Interviewer: The target is a DUF45 domain-containing protein from an unclassified Leptolyngbya.

Target sequence: MPSIESEQRGLAYLYQMRSVAPEPELIDLVYQLELRRSICVWMGQHIETVNAHLADLGRACQACFHPWQQRSIAIFAVPLSHRFGLDGICNLQTHPVTILVDVGRVMPADWLALVAHEYAHAHLGVPGHPREFVEVLAHLARGLNLRLPPLSAPPACWSAAPAYARTPDPHAFWLGRAHSPPRSH

Starting binder: MHNADFLELFRDEFSDEVLEIAERIVEALNSGGPDAREEYKRLVKEVFAIADDSERKLLKILTMTF

Modelled complex:
């Protein structure tokens, strides 16, 4: 049956994502068997298309820099555990650098904002949001026409920059449910 | 999320010793520059030397990029 094959592909993808995550517990859907089954069916059918779009967004970020400055990256959509409060994370210890984003938590029109934030970490090569991160992200935002806080804003503002809209239900995307169009919420 | 917000969310899951070092790690992460980067590296080595297995999982996330 097609849904069984799709579920198996989605499950294999989910475990692959745990292997490239900085910590496997960031991807705890594996423990939620009923939800896992439904989401893995959807992922098995659609994840390649979603990841191709994220790769285009990553290339847009890379294009803001000279070729010798560009960081080789791999971007993947995956549900992230709600326990940690993270919409995206970058693993600097993989080659290429891995960026994981929970596209279900962020309105599609704002996925570029989230990708730009994670790419700034990948480009800089260090965690945290020091002045160097602010400078890289400011450069990206100019190239991508994204809104940023003032350069004088405190670090907490930059940890959430660029601003983006969260979805009202973080699982709806992953279950194939209709949302409001991006700019409506 | 600021790294300090992550620490606050999980504060009760760290021993006092580990938490003290983790707070200094957050300060170093957000200070920037080569001195802060060297301090960060030193503090990370120090904290992983004393953290237990559950603390190490949280510290791995704290020291990654988000």
């Amino acid at each position: 049956m097609p849904s069984i094959e799709s579920e198996q592909r989605g499950l294999a993808y989910l475990y692959q994502m745990r292997s490239v995550a900085p910590e496997p517990e960031l991807i705890d859907l594996v423990y939620q068997l009923e939800l896992r089954r439904s989401i893995c069916v959807w992922m098995g059918q659609h994840i390649e298309t979603v990841n191709a779009h994220l790769a285009d967004l990553g290339r847009a970020c890379q294009a803001c820099f000279h070729p010798w400055q560009q960081r080789s990256i791999a971007i993947f959509a995956v549900p992230l555990s709600h326990r940690f409060g993270l919409d995206g994370i970058c693993n600097l210890q993989t080659h290429p650098v891995t960026i994981l984003v929970d596209v279900g938590r962020v309105m599609p029109a704002d996925w570029l904002a989230l990708v730009a934030h994670e790419y700034a970490h990948a480009h800089l090569g260090v965690p945290g949001h020091p002045r160097e991160f602010v400078e890289v992200l400011a450069h990206l935002a100019r190239g991508l026409n994204l809104r940023l806080p003032p350069l004088s804003a405190p670090p907490a503002c930059w940890s959430a920059a660029p601003a983006y809209a969260r979805t009202p239900d973080p699982h709806a995307f992953w279950l194939g449910r209709a949302h409001s169009p991006p700019r409506s919420h | 999320m600021h790294n300090a917000d992550f620490l606050e969310l999980f504060r009760d899951e760290f021993s006092d010793e580990v938490l003290e070092i983790a707070e200094r790690i957050v300060e170093a992460l957000n200070s920037g520059g080569p001195d802060a980067r060297e301090e960060y590296k030193r503090l990370v080595k120090e904290v992983f030397a004393i953290a237990d297995d559950s603390e190490r999982k949280l510290l791995k996330i704290l020291t990654m990029t988000f």

Designer: All structures and effects on binding here are a model's predictions, not measurements.

Interviewer: The first round is N3→Q, in the binder's first helix, where the asparagine only grazes target G128 and H129. Does it hurt or help predicted binding?

Designer: Neither. Glutamine grazes the same residues, so a slightly longer amide seems to offer little here. The starting design remains the incumbent.

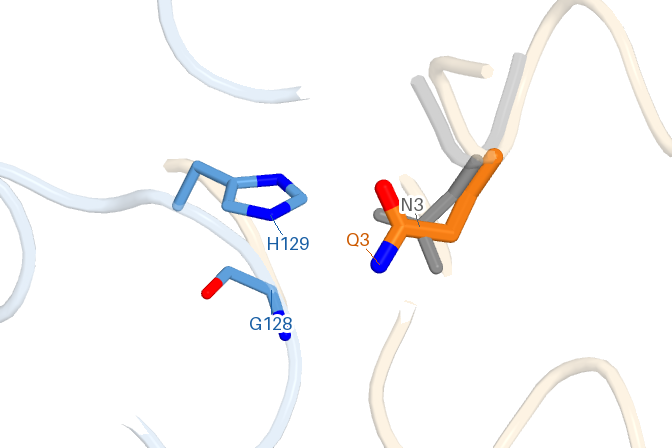
Binder N3→Q near target G128 and H129, with the old side chain gray, the new one orange and the target's residues blue. Each close-up shows one of several predicted models, with close polar atoms joined by dashes; a bond that most other predictions lack is treated as absent in the text.

Interviewer: Next come F10→Y and L29→W. In helix 1, F10 rests against target R83 and F84; in helix 2, L29 lies on target P127 and G128. Is predicted binding preserved, improved or reduced?

Designer: Reduced, so both are dropped. Y10 trades its nonpolar contacts for a hydrogen bond to the target's R83 backbone, while W29 keeps leucine's partners and bonds to the P127 backbone. The binder's M1 also shifts. The larger rings may fit less well despite those bonds, but neither can be blamed alone.

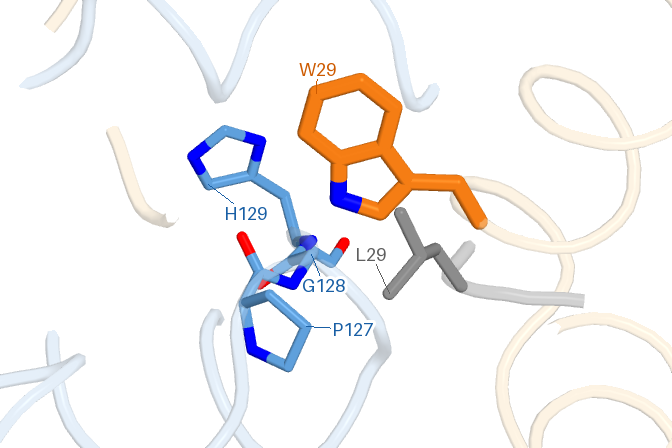
Binder L29→W beside target P127, G128 and H129.

Interviewer: Take H2→L with T65→Y, in the binder's terminal loops. H2 touches target A156 and S159, hydrogen-bonding to the latter. T65 bonds to the target's C90 backbone and nestles against L92, H121 and P127. How do you rate the pair for affinity?

Designer: Strongly negative, the model predicts. L2 merely touches target S159 and Y65 merely touches C90, with their hydrogen bonds gone. Tyrosine may be too big for that site, though the histidine's loss could matter too. The incumbent stays.

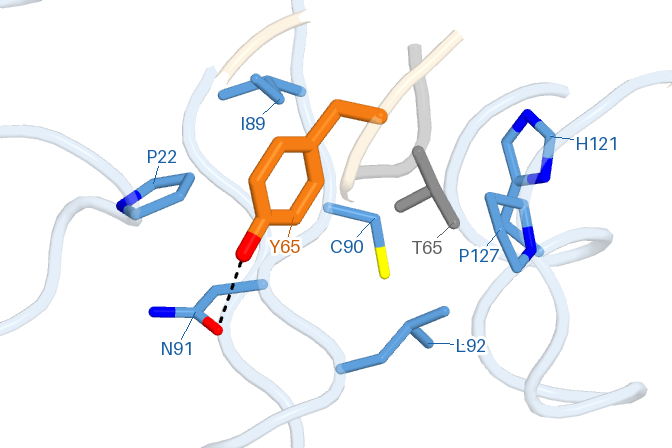
Binder T65→Y among target C90, L92, H121 and P127.

Interviewer: What about F10→H with L29→M, replacing the phenylalanine on target R83 and F84 and the leucine on target P127 and G128? Do they hurt or help?

Designer: They help predicted binding, and the pair becomes the incumbent. H10 touches target F84, M29 keeps both of leucine's partners, and binder L9 now reaches F84 too. A smaller ring and a flexible, unbranched chain may settle more easily onto these surfaces, but the credit can't be divided.

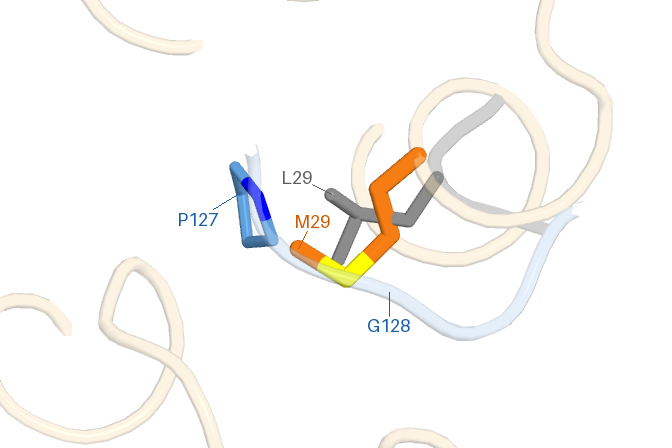
Binder L29→M beside target P127 and G128.

Interviewer: Now F6→L, in helix 1, where the ring meets target F84. Is binding preserved, improved or reduced?

Designer: Reduced, in this prediction, so F6 stays. Leucine still touches target F84, but binder L58 loses that residue, and other contacts shift. The ring may help organize this hydrophobic cluster, though that is tentative.

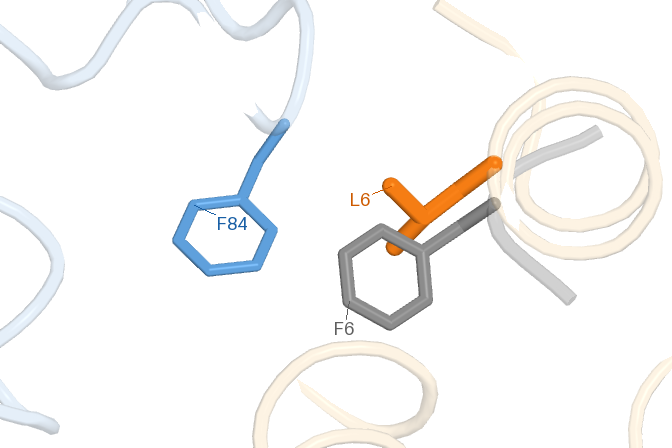
Binder F6→L against target F84.

Interviewer: Rate M29→F with T65→W. M29 covers target P127 and G128, while T65 bonds to target C90 and contacts L92, H121 and P127.

Designer: Strongly negative for predicted affinity, and neither is kept. F29 has methionine's partners, and W65 retains the backbone bond to target C90 while also reaching V126. However, binder M64 loses target N91 and Q93. Bulk at 65 may displace its neighbor, although F29 could share the blame.

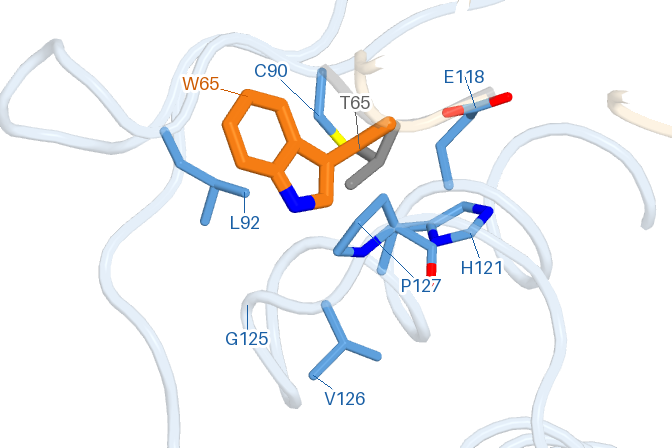
Binder T65→W among target C90, L92, H121, V126 and P127.

Interviewer: And T65→S alone, changing that same threonine between target C90, L92, H121 and P127? Hurt or help?

Designer: It helps in the model, and joins the incumbent. Serine keeps the backbone pairing with target C90 and the contact with H121, but gives up L92 and P127. An improvement with less contact suggests that threonine's methyl group crowds the site.

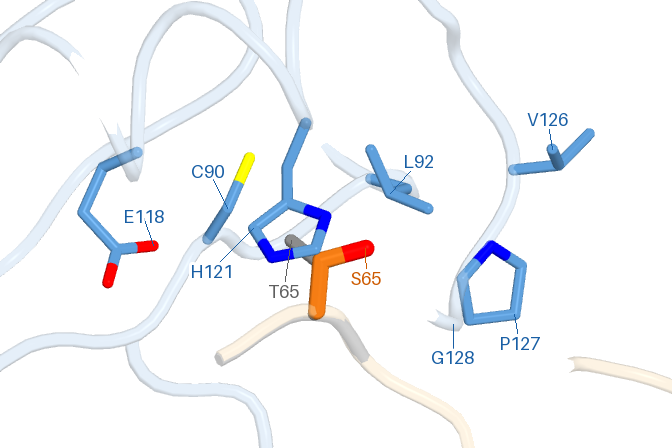
Binder T65→S near target C90, L92, H121 and P127.

Interviewer: Next door is M64→D. The methionine spreads across target P22, I89, N91, L92 and Q93. What happens to predicted binding?

Designer: It is sharply reduced, so M64 stays. Aspartate touches target Q93 and makes a backbone bond with L92, but abandons the rest, and binder S65 loses C90 and H121. A short, charged side chain probably cannot replace a long nonpolar anchor, and the tail slips.

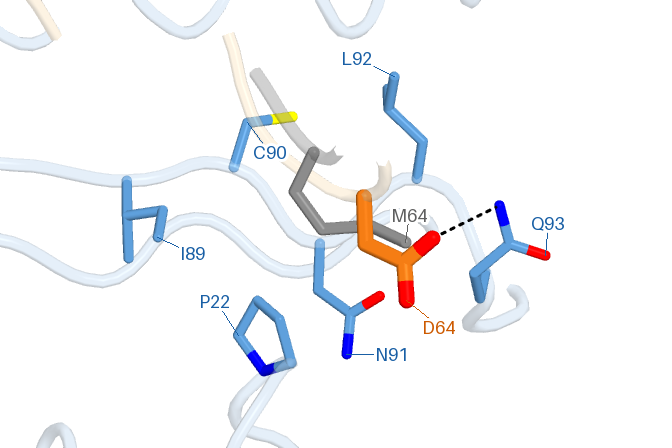
Binder M64→D near target P22, I89, N91, L92 and Q93.

Interviewer: Rate S65→G, where serine pairs with the target's C90 backbone and touches H121.

Designer: Positive for affinity, most likely, and it is carried forward. Glycine keeps the C90 bond, which needs no side chain, and the backbone of binder F66 gains a hydrogen bond to target H117. Extra room or backbone freedom may let the tail seat better.

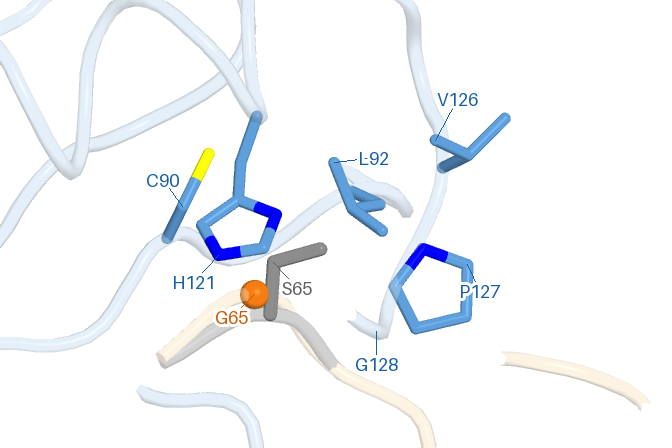
Binder S65→G near target C90, L92 and H121.

Interviewer: Consider L9→I with K60→V. L9 contacts target F84, and K60, in helix 4, now only skirts target P22 and E23. Do they hurt or help?

Designer: Neither, by prediction. I9 leaves target F84 and just brushes R83, V60 settles against P22, and binder F66 loses target I89. These changes may offset each other or simply matter little. The incumbent stands.

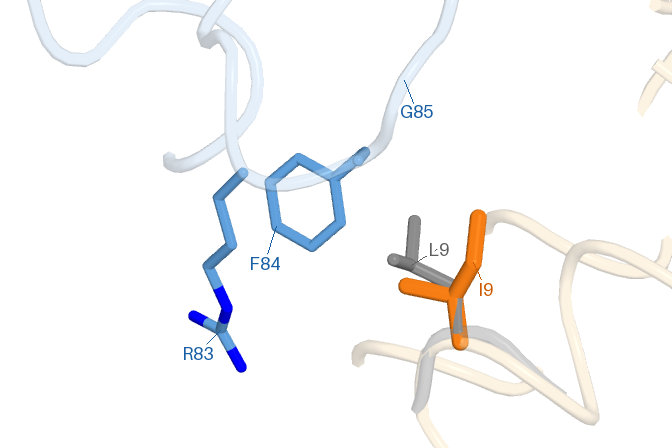
Binder L9→I near target R83 and F84.

Interviewer: With L9→K alone, replacing the leucine beside target F84, is binding preserved, improved or reduced?

Designer: It is expected to be preserved. Lysine still touches target F84, presumably through its hydrocarbon stem, leaving the charge in water. With no gain, L9 stays.

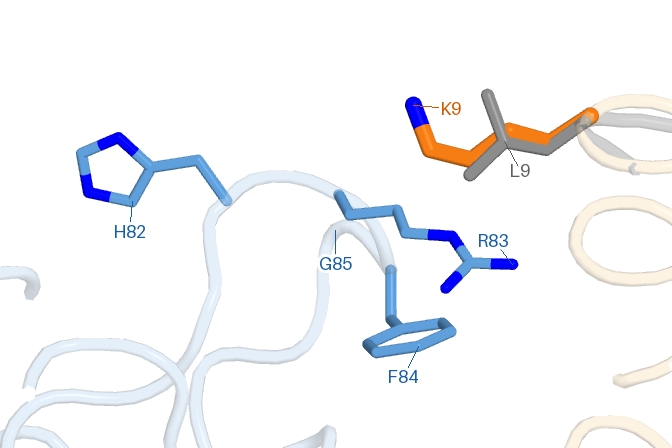
Binder L9→K near target R83 and F84.

Interviewer: How do you rate Y40→W, in helix 3, where tyrosine leans on target P127?

Designer: Null for predicted affinity, so it isn't adopted. Tryptophan leans on the same proline, as aromatic rings often do, while binder H2 loses target A156 and binder M29 loses G128. The larger ring appears to add nothing useful.

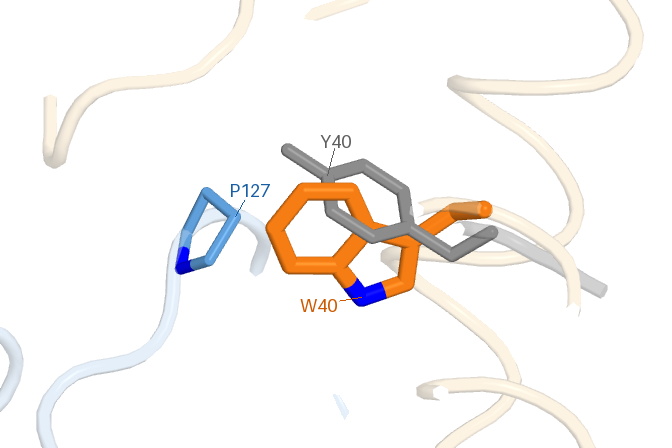
Binder Y40→W beside target P127.

Interviewer: Does L9→A, shortening the side chain that meets target F84, hurt or help?

Designer: Neither, the model says. Alanine has no lasting target contact, while elsewhere binder R37 gains a salt bridge to target E132. Since isoleucine and lysine are also tolerated, position 9 seems peripheral. The incumbent is unchanged.

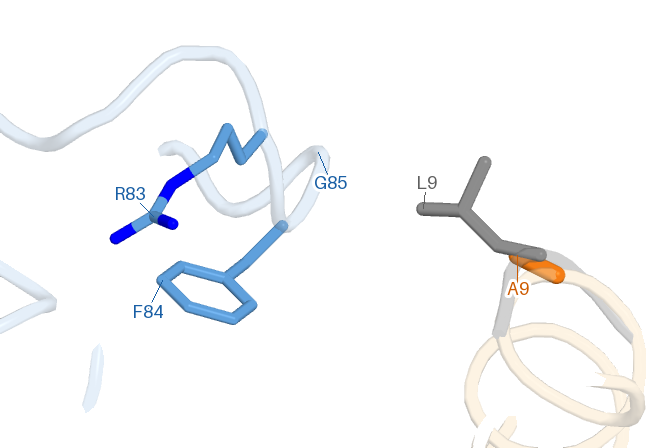
Binder L9→A near target R83 and F84.

Interviewer: F6→L comes up again, now with G65 in place and the ring still on target F84. Is binding preserved, improved or reduced?

Designer: Preserved, in this prediction. Leucine touches target F84, and binder H10 gains a hydrogen bond to the R83 backbone. The earlier penalty may depend on the surrounding sequence or reflect variation between predictions. Leucine wins in neither setting, so F6 stays.

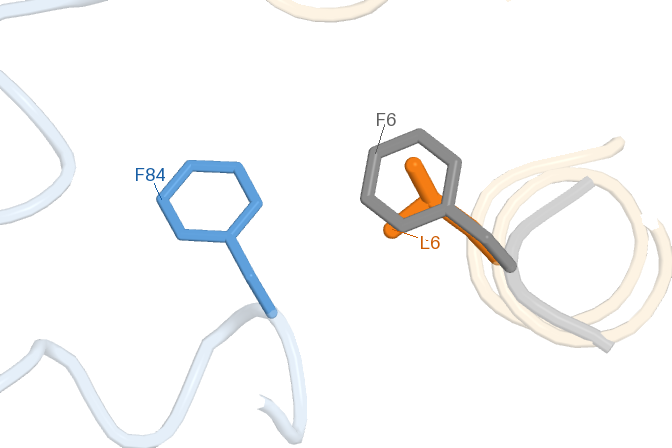
Binder F6→L beside target F84.

Interviewer: Rate Y40→T, which removes the ring lying on target P127.

Designer: Null for affinity, most likely. Threonine makes no persistent contact with the target, and nearby binder N30 replaces M29 against target G128. With both larger and smaller residues tolerated, position 40 probably contributes little. Y40 stays.

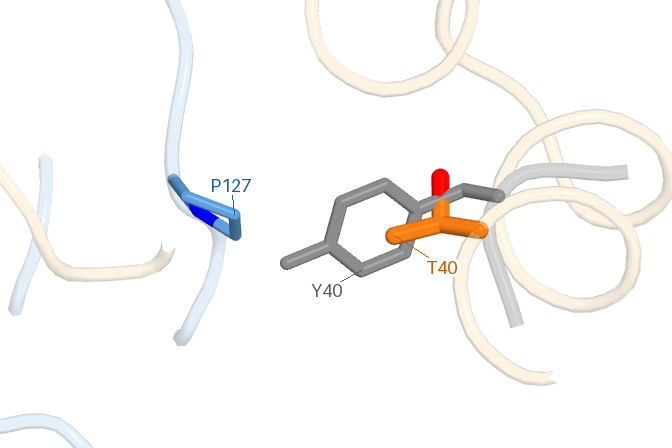
Binder Y40→T near target P127.

Interviewer: Then N3→L with N30→L. N3 skims target G128 and H129, and N30, in helix 2, hydrogen-bonds to the H129 backbone. Hurt or help?

Designer: They hurt predicted binding badly, and are dropped. Both leucines make only glancing contact, the H129 bond disappears, and binder H2 loses its bond to target S159. Leucine cannot satisfy a polar backbone group, which makes N30→L the natural suspect, but it isn't tested alone.

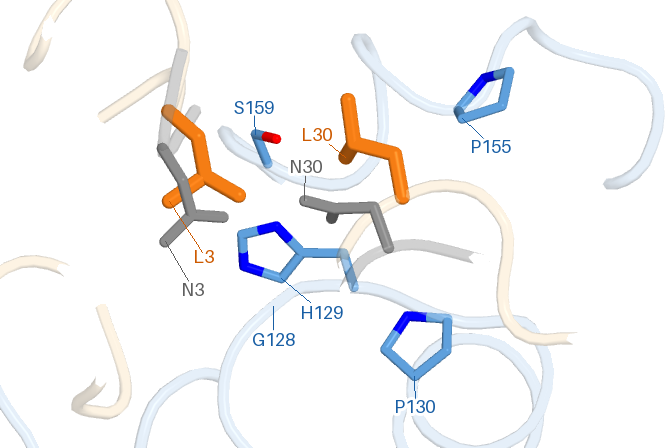
Binder N3→L and N30→L near target G128, H129, P130 and S159.

Interviewer: What of S31→G with F66→N? S31, in helix 2, hardly reaches target P130. The terminal F66 contacts target L86 and I89, with its backbone bonded to H117 and H121. Is binding preserved, improved or reduced?

Designer: Reduced, as modelled, so neither is kept. G31 remains marginal, while N66 keeps those contacts and adds a backbone bond to target H129. The contacts alone don't explain the drop. Asparagine may cover the nonpolar residues poorly, or glycine may loosen the helix.

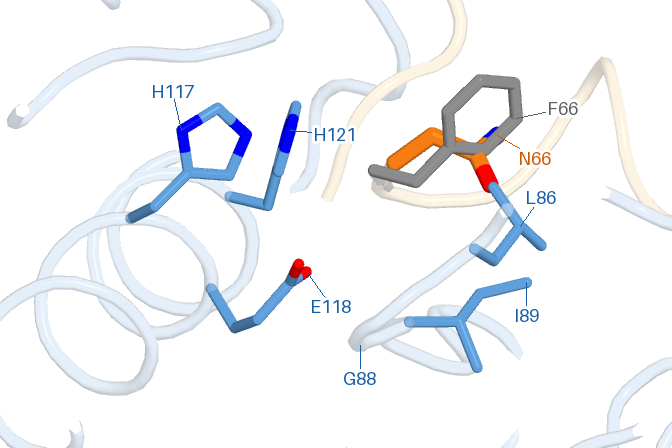
Binder F66→N among target L86, I89, H117 and H121.

Interviewer: Rate L19→I, at a helix 2 position with no stable target contact.

Designer: Null for predicted affinity. Isoleucine also stays clear of the target, as suits a conservative swap away from the interface. L19 stays.

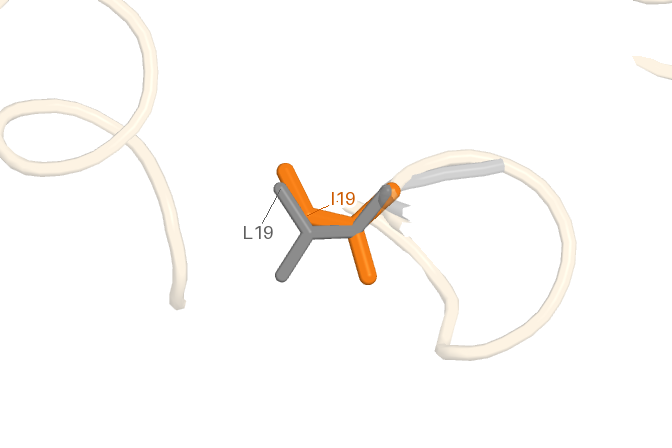
Binder L19→I, with no target residue close enough to be drawn.

Interviewer: Which design is best overall?

Designer: The incumbent carrying F10→H, L29→M and T65→G, the last reached through serine. Its predicted binding is far better than the starting design's, and its interface is modelled with confidence.

Best binder: MHNADFLELHRDEFSDEVLEIAERIVEAMNSGGPDAREEYKRLVKEVFAIADDSERKLLKILTMGF

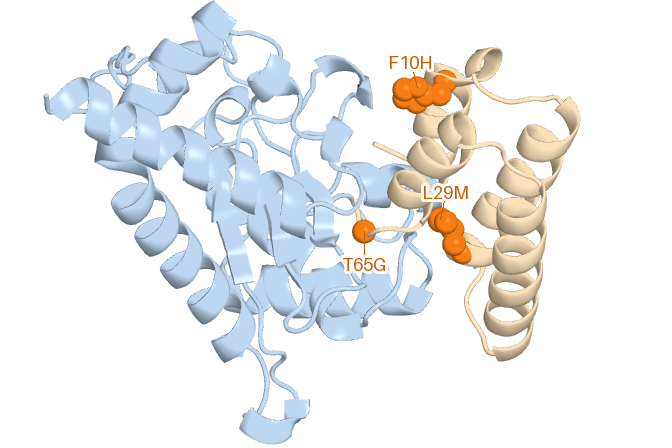
The whole final complex, with the target pale blue, the binder pale orange and the side chains that differ from the start as orange spheres.

Interviewer: So what does this target want from a binder?

Designer: The predictions favor a closely seated C-terminal tail. That means a long nonpolar side chain at binder 64, spanning target P22, I89 and N91 to Q93, and a tiny residue at 65, ideally glycine, whose backbone pairs with target C90. Less certainly, they favor a hydrophobic ring at 66 against target L86 and I89.

Around target F84, the preferred design has F6, H10, L58 and I61. Along the target's P127 to H129 loop, it has flexible M29 and hydrogen-bonding N30, though the evidence for H10, M29 and N30 comes from paired mutations. Binder positions 9 and 40 are forgiving.

The predictions argue against aspartate at 64 and, again from pairs, against bulky rings at 29 or 65 and leucine in place of the polar H2 or N30. Extra hydrogen bonds alone do not make a better design here; fit appears to matter more.